# A minibinder against a zinc metalloprotease

The starting design, a 94-residue minibinder, rested a four-stranded sheet and its first helix against a zinc metalloprotease from Syntrophaceae. Every structure and binding outcome here was computed, not measured.

Target sequence: MVIGAQPWREIKMMENILLIPIGAVDSGILDSTAGALREIFGCEAMSGKSQPVPPETYDARRRQYASHRILKILEPLKPDRHTILLGVIDLDLYVPQLNFVFGEADPAAGVAIIALPRLRQEFYGLKPDRVIFLLRAAKEAIHELGHLQGLDHCPDPGCVMHFSNSLRDTDVKEARFCAACRESLMKPGS

Starting binder: MAYIYENDGGDLFLYFEDGDEYYVYQRTPNGRWSLALVFDDDPESVDYLLENVNDSGEVPDEYDEDLIEEVADMTPEEVEEYLAEYDDFEEFSQ

Modelled complex:
Amino acid sequence: MVIGAQPWREIKMMENILLIPIGAVDSGILDSTAGALREIFGCEAMSGKSQPVPPETYDARRRQYASHRILKILEPLKPDRHTILLGVIDLDLYVPQLNFVFGEADPAAGVAIIALPRLRQEFYGLKPDRVIFLLRAAKEAIHELGHLQGLDHCPDPGCVMHFSNSLRDTDVKEARFCAACRESLMKPGS
Amino acid sequence: MAYIYENDGGDLFLYFEDGDEYYVYQRTPNGRWSLALVFDDDPESVDYLLENVNDSGEVPDEYDEDLIEEVADMTPEEVEEYLAEYDDFEEFSQ
């Protein structure tokens, strides 16, 4: 038990990350992603209760689910304002005016989501590769949660906050923040 | 070398080679083409992809064998410009 003899730790609530599977999601992906988030953010990260795929968010012409509407469904599931929710869905997502997204963040609400299908080699007719798939999922999760922590996109192609136009961009960057972005996260009041 | 193919879900792709790099373009749900990924020095992925192309069904009517022959000698920039002619503008009004 930590007594309030450490004022700076007592004022600064520990941030918790709760991964919310939406529909059927492989537990190996959830465990691997949670591990990466624990390493990068230094806080607890664990899977929560699975949620059903919300059928009202499906667009049959696109064969995709509306990401922004799913985020609105996730927001009331937060147990408190200090817990970050990360939805994980193994179905294709879109936002208005975009063809698809790998993920989306709502910093005001403290919720984000990532989509798995387009992170797999086999989606593109390529040989399955679970290692690269797990790494891509971690990069997308870290990227979206970086937005929830107030980071913008980074011009450094090696930084996880670099904008990905394609998986080539994702595969070039690392599953970690560059020094500049890490410094921004550590600033008082950031 | 260039090929048009589908995945198991019916999504449409264009594979082509430029030097030592391999490009995969995807036709998105709104009927546009965009770059999906680029890779190099991965002969197993190339072999795997070429096997899938040989098993793919017929391409949509708006694409033909002449498209494949024309893009095989293009740069990535030329391919993107050429593929823009095959965008379905009616799907942009969603």
């Amino acid at each position: 038990m930590v007594i309030g003899a450490q004022p700076w730790r007592e004022i600064k609530m520990m941030e918790n990350i709760l991964l919310i599977p939406i529909g059927a999601v492989d537990s190996g992906i959830l465990d691997s992603t949670a591990g990466a988030l624990r390493e990068i953010f230094g806080c607890e990260a664990m899977s929560g209760k699975s949620q059903p795929v919300p059928p009202e968010t499906y667009d049959a012409r696109r064969r995709q689910y509306a990401s922004h509407r799913i985020l609105k469904i996730l927001e009331p599931l937060k147990p408190d304002r200090h817990t970050i929710l990360l939805g994980v869905i193994d179905l294709d997502l879109y936002v208005p005016q975009l063809n698809f997204v790998f993920g989306e963040a709502d910093p005001a609400a403290g919720v984000a989501i990532i989509a798995l299908p387009r992170l797999r080699q086999e989606f593109y007719g390529l040989k399955p590769d679970r290692v690269i798939f797990l790494l891509r999922a971690a990069k997308e999760a870290i990227h979206e949660l970086g937005h929830l922590q107030g980071l913008d996109h980074c011009p450094d192609p090696g930084c996880v906050m670099h904008f990905s136009n394609s998986l080539r961009d994702t595969d070039v960057k690392e599953a970690r923040f560059c020094a500049a972005c890490r410094e921004s996260l550590m600033k008082p009041g950031s | 070398m260039a090929y048009i193919y589908e995945n198991d879900g019916g999504d449409l792709f264009l594979y082509f080679e430029d030097g030592d790099e391999y490009y995969v373009y995807q036709r998105t749900p709104n009927g546009r083409w965009s770059l999906a990924l680029v890779f190099d020095d991965d002969p197993e992925s190339v072999d795997y992809l070429l096997e899938n192309v040989n098993d793919s069904g017929e391409v949509p009517d708006e694409y033909d064998e002449d498209l494949i022959e024309e893009v095989a000698d293009m740069t990535p920039e030329e391919v993107e410009e050429y593929l823009a002619e095959y965008d379905d503008f009616e799907e942009f009004s969603q």

The binder's Tyr5, Phe13, Val24, Ala36 and Leu37 gathered around target Tyr124, and Ala36 also paired backbone to backbone with target Leu167. On helix 1, Tyr48 lay along the target loop from Gly125 to Pro128, while Glu44 formed a salt bridge with that loop's Lys127. At the other side, the binder loop containing Pro29 approached target Arg62, Gln64 and Asn99. Each candidate was built on the baseline, the best design up to that point, and compared with it.

## Strand 4 and helix 1

The L37M and Q94E replacements were predicted to be neutral for affinity. Binder Met37 covered the same target residues as leucine, Tyr124, Leu126 and Leu167, as suits a hydrophobic side chain of similar size. The binder's new terminal Glu94 only grazed target Arg61. The starting design remained the baseline.

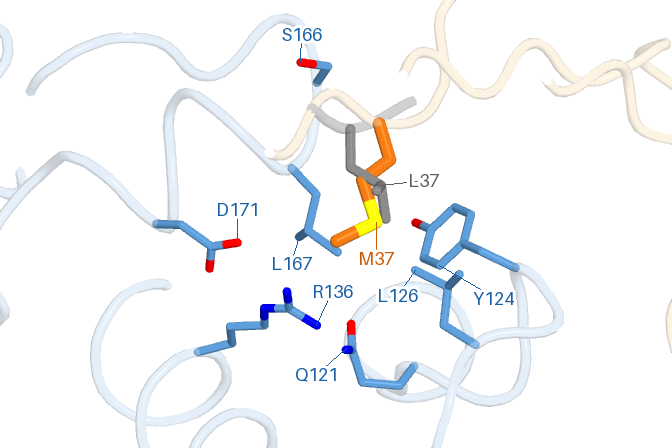
L37M near target Tyr124, Leu126 and Leu167, with the old side chain gray, the new one orange and target residues blue. Here and below, any dashes link polar atoms that lie close in one sampled model; a bond that most other predictions lack is treated as absent in the text.

The L37P and Y48H candidate probably bound worse, according to the prediction. Binder Pro37 gave up all three of leucine's partners and merely brushed target Ser166, while His48 lost target Gly125. The binder also moved. Proline lacks the backbone NH used in strand pairing and offers less greasy surface, a plausible cause, although the histidine may have contributed. Neither was kept.

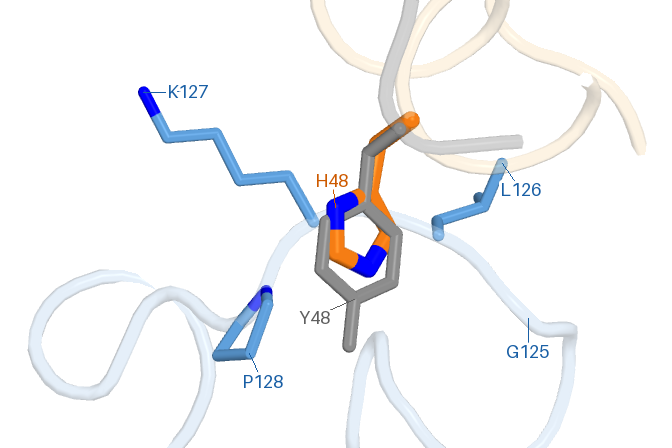
Y48H beside target Gly125, Leu126, Lys127 and Pro128.

L37F with Y48W appeared, in the model, to leave the binder about equally potent. Binder Phe37 retained leucine's partners and added target Arg168. Trp48 left target Gly125 but hydrogen-bonded to the Leu126 backbone. Both sites seemed to have room for larger aromatics, but with no net gain the baseline stood.

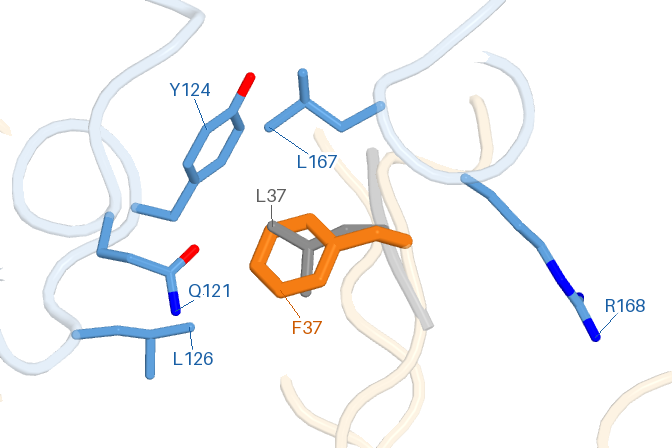
L37F among target Tyr124, Leu126, Leu167 and Arg168.

## The loop after strand 3 and the neighboring sheet

P29E with N30D seemed not to matter for predicted binding. Acidic side chains might have suited the target's arginine-rich loop, yet binder Glu29 only skimmed Arg61 and Arg62, replacing proline's contacts with Arg62 and Gln64. Binder Asp30 lost asparagine's hydrogen bond to target Asn99. No salt bridge formed here, and the baseline was unchanged.

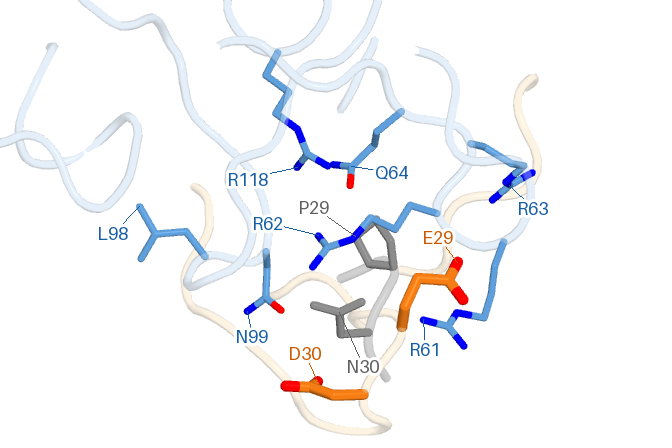
P29E and N30D near target Arg61, Arg62, Gln64 and Asn99.

For the modelled complex, Y5E with A36V was a strongly affinity-reducing change. The binder could no longer be placed reliably, so its new contacts were unknown. Binder Tyr5 and Ala36 had both lain against target Tyr124. Exchanging the ring for a charge, crowding the alanine site with a branched side chain, or both could have disrupted that cluster. The pair was dropped.

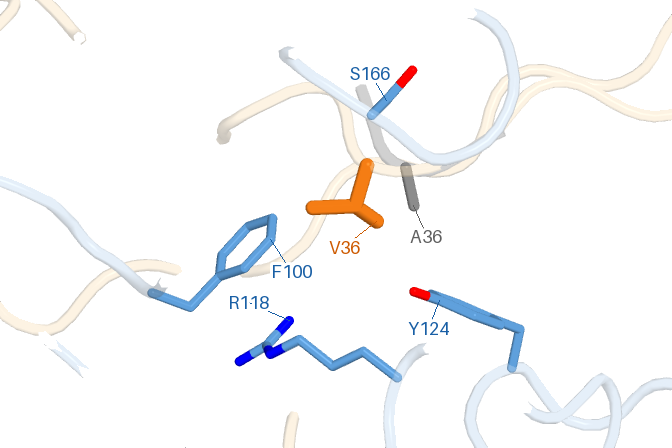
A36V with target Phe100, Arg118, Tyr124 and Ser166.

The P29R and S45Q replacements enhanced predicted affinity. Binder Ser45 had hardly reached the target, whereas the longer Gln45 lay against Leu126 and Lys127 and hydrogen-bonded to the Lys127 backbone. Binder Arg29 leaned on target Arg62 despite their like charges, and its backbone bonded to target Asn99. The binder also settled differently, bringing its Phe92 onto target Phe100. Neither replacement could be credited alone, and both entered the baseline.

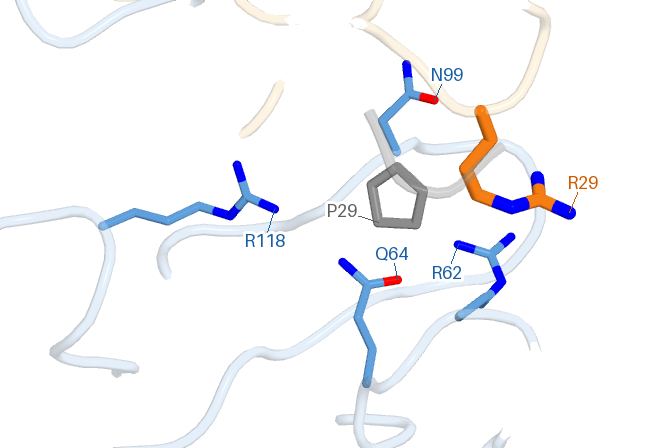
P29R near target Arg62, Gln64 and Asn99.

The A36L and E44Q candidate was expected to bind far worse. Binder Leu36 kept its backbone bond to target Leu167 and reached Phe100, but binder Gln26 lost its own contact with that ring. At binder position 44, the salt bridge to target Lys127 became a plain hydrogen bond. With two enlargements of Ala36 now accompanying large losses, crowding was a reasonable suspicion, though neither was tested alone. The baseline stayed.

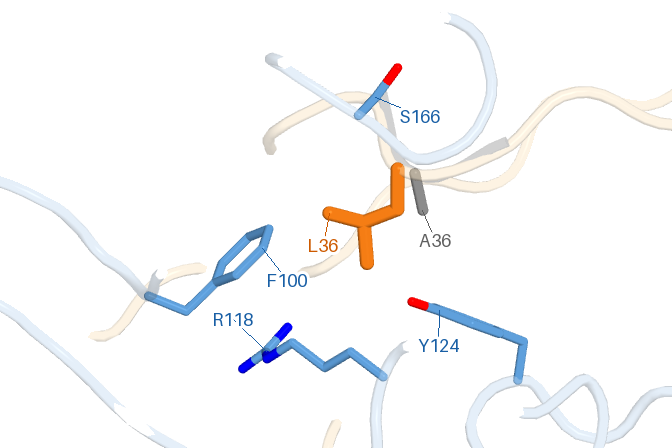
A36L between target Phe100 and Tyr124.

E21Q with Q26D looked likely, by computation, to make the binder less potent. Binder position 21 lost a faint contact with target Arg168. Binder Gln26 had touched target Phe100 and hydrogen-bonded to Arg118; the shorter Asp26 made a salt bridge with Arg118 but left the ring, and the binder shifted. A new charge pair apparently did not compensate for the losses, and the candidate was set aside.

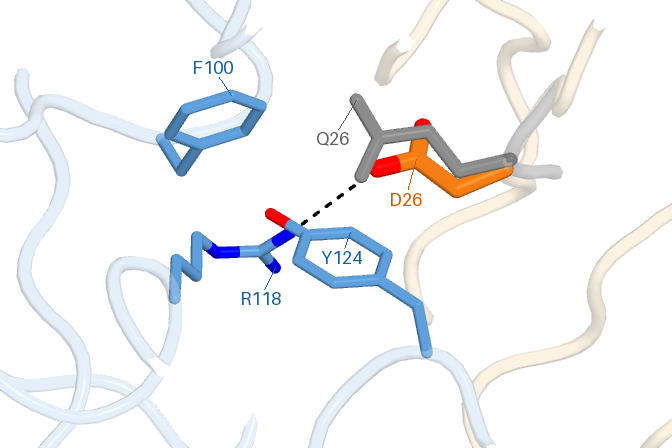
Q26D near target Phe100, Arg118 and Tyr124.

## Helix 1 along the target loop

Q45L with Y48W seemed to hurt predicted binding. Binder Leu45 could not supply glutamine's side-chain hydrogen bond and only brushed target Lys127. Trp48 again bonded to the target Leu126 backbone, and the binder repositioned. Since Y48W had been tolerated in an earlier pairing, suspicion fell more on the leucine. Neither was carried forward.

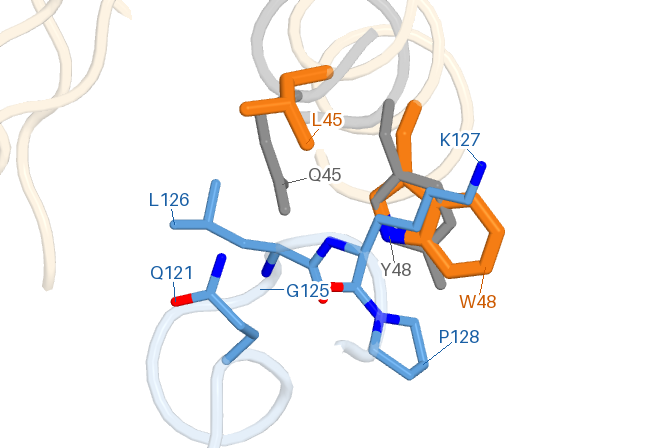
Q45L and Y48W along target Gly125, Leu126, Lys127 and Pro128.

In the computed complex, Y23E with Q45L was an affinity-reducing change. Binder Glu23 lost tyrosine's slight contact with target Arg168, Leu45 made no lasting contact, and the binder again moved. Two losses sharing Q45L suggested that glutamine's polar tip mattered at the target's Lys127 backbone. The baseline kept Gln45.

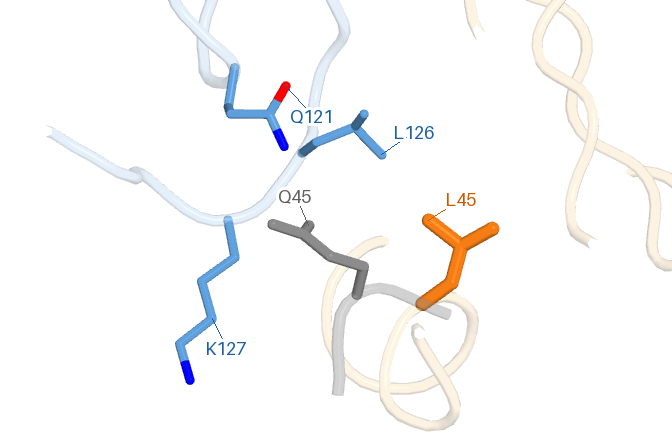
Q45L near target Gln121, Leu126 and Lys127.

## The binder's tail and the interface edges

The L35F and F92S replacements were predicted to enhance affinity. Binder Leu35 had touched target Ser166, while Phe35 lay against Arg168, a residue whose side chain can suit an aromatic ring. Binder Ser92 abandoned all of phenylalanine's contacts with target Phe100, Phe102 and Asn165. The binder reseated, and its Tyr15 gained a hydrogen bond to the target Tyr124 backbone. Releasing the tail may have let the sheet fit better, but the two effects could not be separated. This candidate became the baseline.

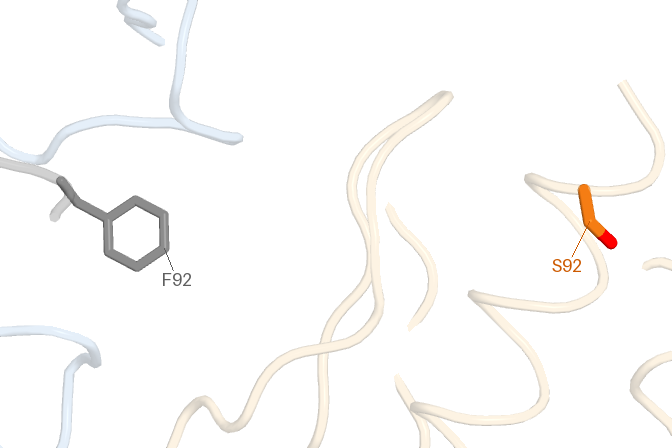
F92S, with the old binder overlaid on the new pose and no target residue close enough to draw.

The N52Q and E91V candidate probably bound about equally, in the model. Binder Gln52 still touched target Gly125 but lost asparagine's hydrogen bond to its backbone, suggesting that this bond was dispensable. Binder position 91 stayed clear of the target with either side chain. The baseline was retained.

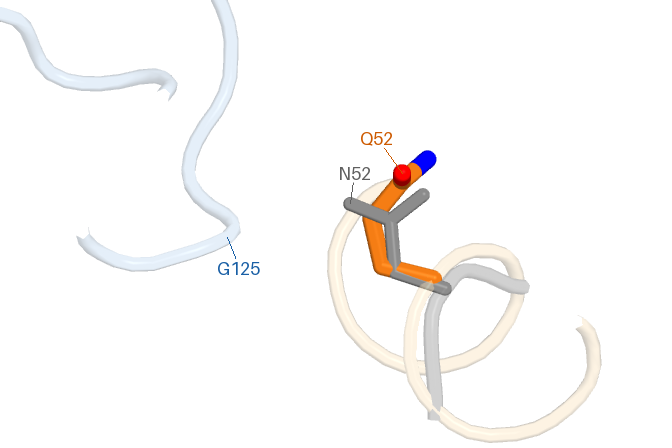
N52Q beside target Gly125.

S34R with S93A was predicted to render the binder less potent. Neither serine had engaged the target. Binder Arg34 now touched target Phe100 and hydrogen-bonded to Asn165, while Ala93 met target Leu98. However, binder Gln26 lost target Phe100, and binder Asp11 lost a salt bridge to target Arg118. The added contacts may have come at the expense of more useful ones, and both replacements were discarded.

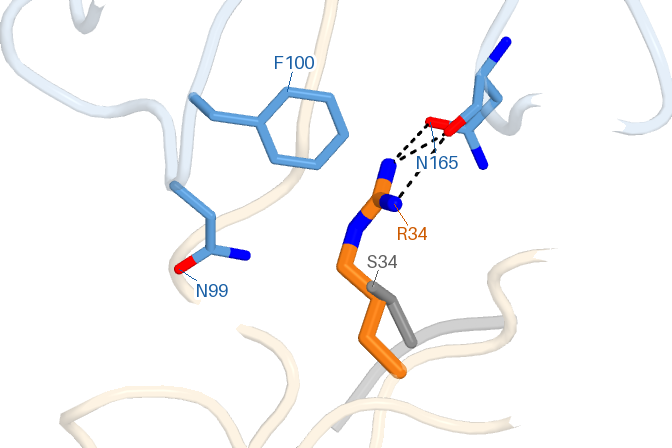
S34R near target Asn99, Phe100 and Asn165.

R29K with E44D seemed to make little difference to computed binding. Binder Lys29 still lay against target Arg63 but lost the hydrogen bond that arginine now made to the target Arg61 backbone. The shorter Asp44 barely reached target Lys127, giving up the salt bridge. Neither interaction appeared essential, and the baseline held.

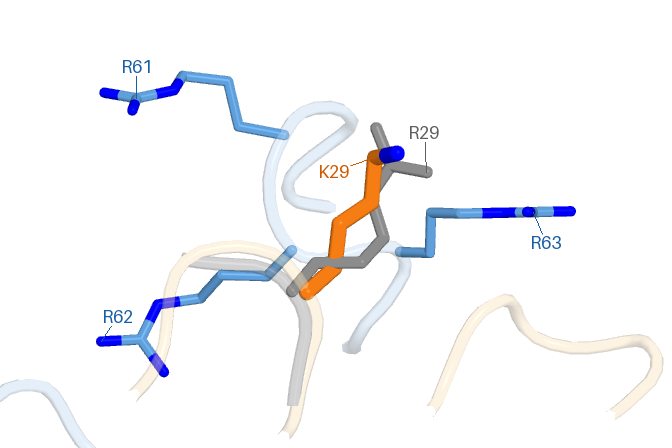
R29K beside target Arg61, Arg62 and Arg63.

## The aromatic patch and its surroundings

For the modelled complex, Y5W with F39W was an affinity-neutral change. Binder Trp5 kept target Gly125 and added Tyr124, while Trp39 covered target Leu126 as phenylalanine had. Larger rings evidently fitted without bringing a benefit, so neither was adopted.

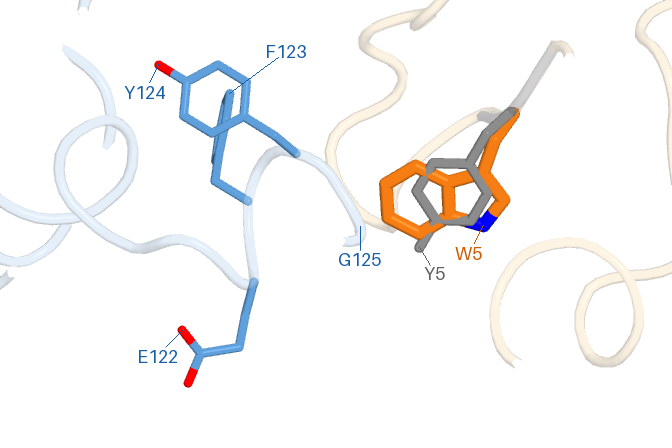
Y5W next to target Phe123, Tyr124 and Gly125.

The Y15R and Y48F replacements sharply reduced predicted affinity. Binder Arg15 lost tyrosine's hydrogen bond to the target Tyr124 backbone and found no other partner. Phe48 preserved all of tyrosine's contacts along the target loop, although binder Asn52 lost its bond to target Gly125. The contacts pointed more toward position 15, without excluding a role for the Tyr48 hydroxyl. Both tyrosines stayed.

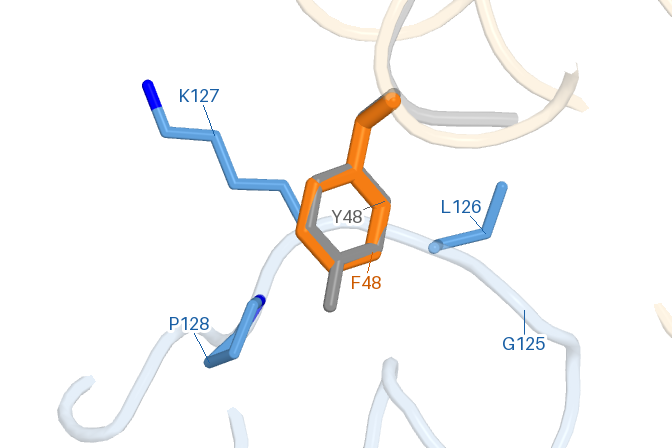
Y48F along target Gly125, Leu126, Lys127 and Pro128.

The Q45F and Y48W candidate was expected to bind far worse. No trustworthy bound arrangement emerged. Phenylalanine could not reproduce binder Gln45's hydrogen bond to target Lys127, and two bulky rings one helical turn apart may have crowded the target loop. The baseline was left as it was.

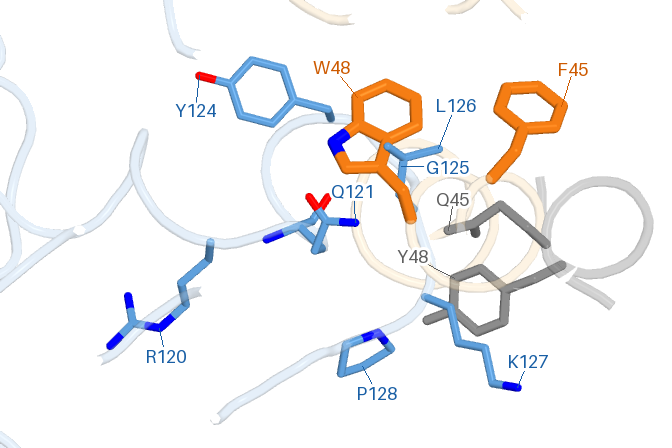
Q45F and Y48W, overlaid on the earlier design's pose, near target Gln121, Leu126, Lys127 and Pro128.

Q26L with R29M appeared, in the prediction, to leave the binder less potent. Binder Leu26 lost both the target Phe100 contact and the hydrogen bond to Arg118, only grazing Arg118 and Phe123. Binder Met29 lost the bond to target Arg61 and scarcely met Arg63. Since lysine had been tolerated at 29 without that bond, position 26 was the likelier culprit, though this was not isolated. Neither was kept.

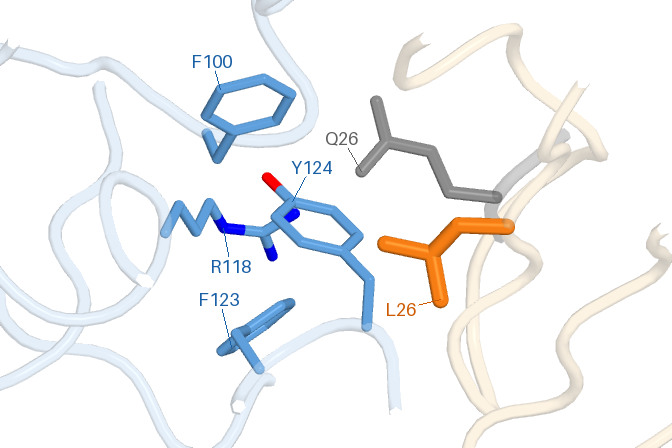
Q26L among target Phe100, Arg118, Phe123 and Tyr124.

## What this target wants from a binder

The best design carried P29R, L35F, S45Q and F92S. It was predicted to bind far better than the starting design, with a confidently modelled interface.

Final binder: MAYIYENDGGDLFLYFEDGDEYYVYQRTRNGRWSFALVFDDDPEQVDYLLENVNDSGEVPDEYDEDLIEEVADMTPEEVEEYLAEYDDFEESSQ

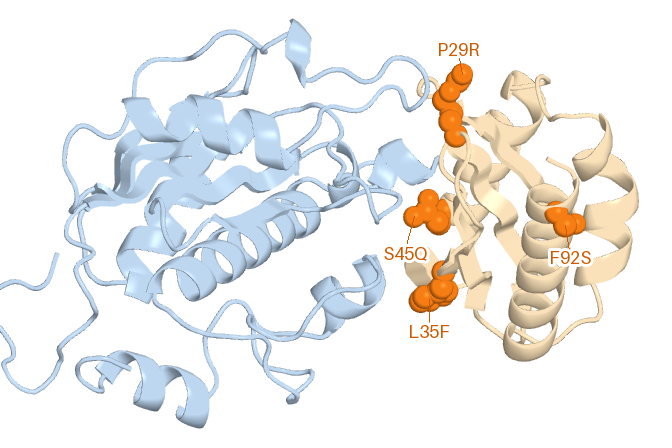
The whole final complex, with the target pale blue, the binder pale orange and side chains changed from the start as orange spheres.

The predictions favored a hydrophobic surface around target Phe123, Tyr124, Leu126 and Leu167, supplied by binder Phe13, Ala36, Leu37 and Phe39. Position 36 did best small, with its backbone paired to the target, while 37 accepted leucine, methionine or phenylalanine. Aromatic rings suited binder positions 5, 39 and 48, and Phe35 against target Arg168 arrived in a favorable pair with Ser92.

Around that patch, the predictions favored neutral hydrogen-bonding side chains: binder Tyr15 at the target Tyr124 backbone, Gln26 between target Phe100 and Arg118, and Gln45 at the target Lys127 backbone. Binder positions 29, 44 and 52 tolerated some variation.

Because replacements came in pairs, the cautions remained inferences. The predictions argued against bulk at binder position 36, proline at 37, charge at 5 or 15, hydrophobic residues at 45, and aspartate or leucine at 26. They also discouraged adding edge contacts that displaced existing ones.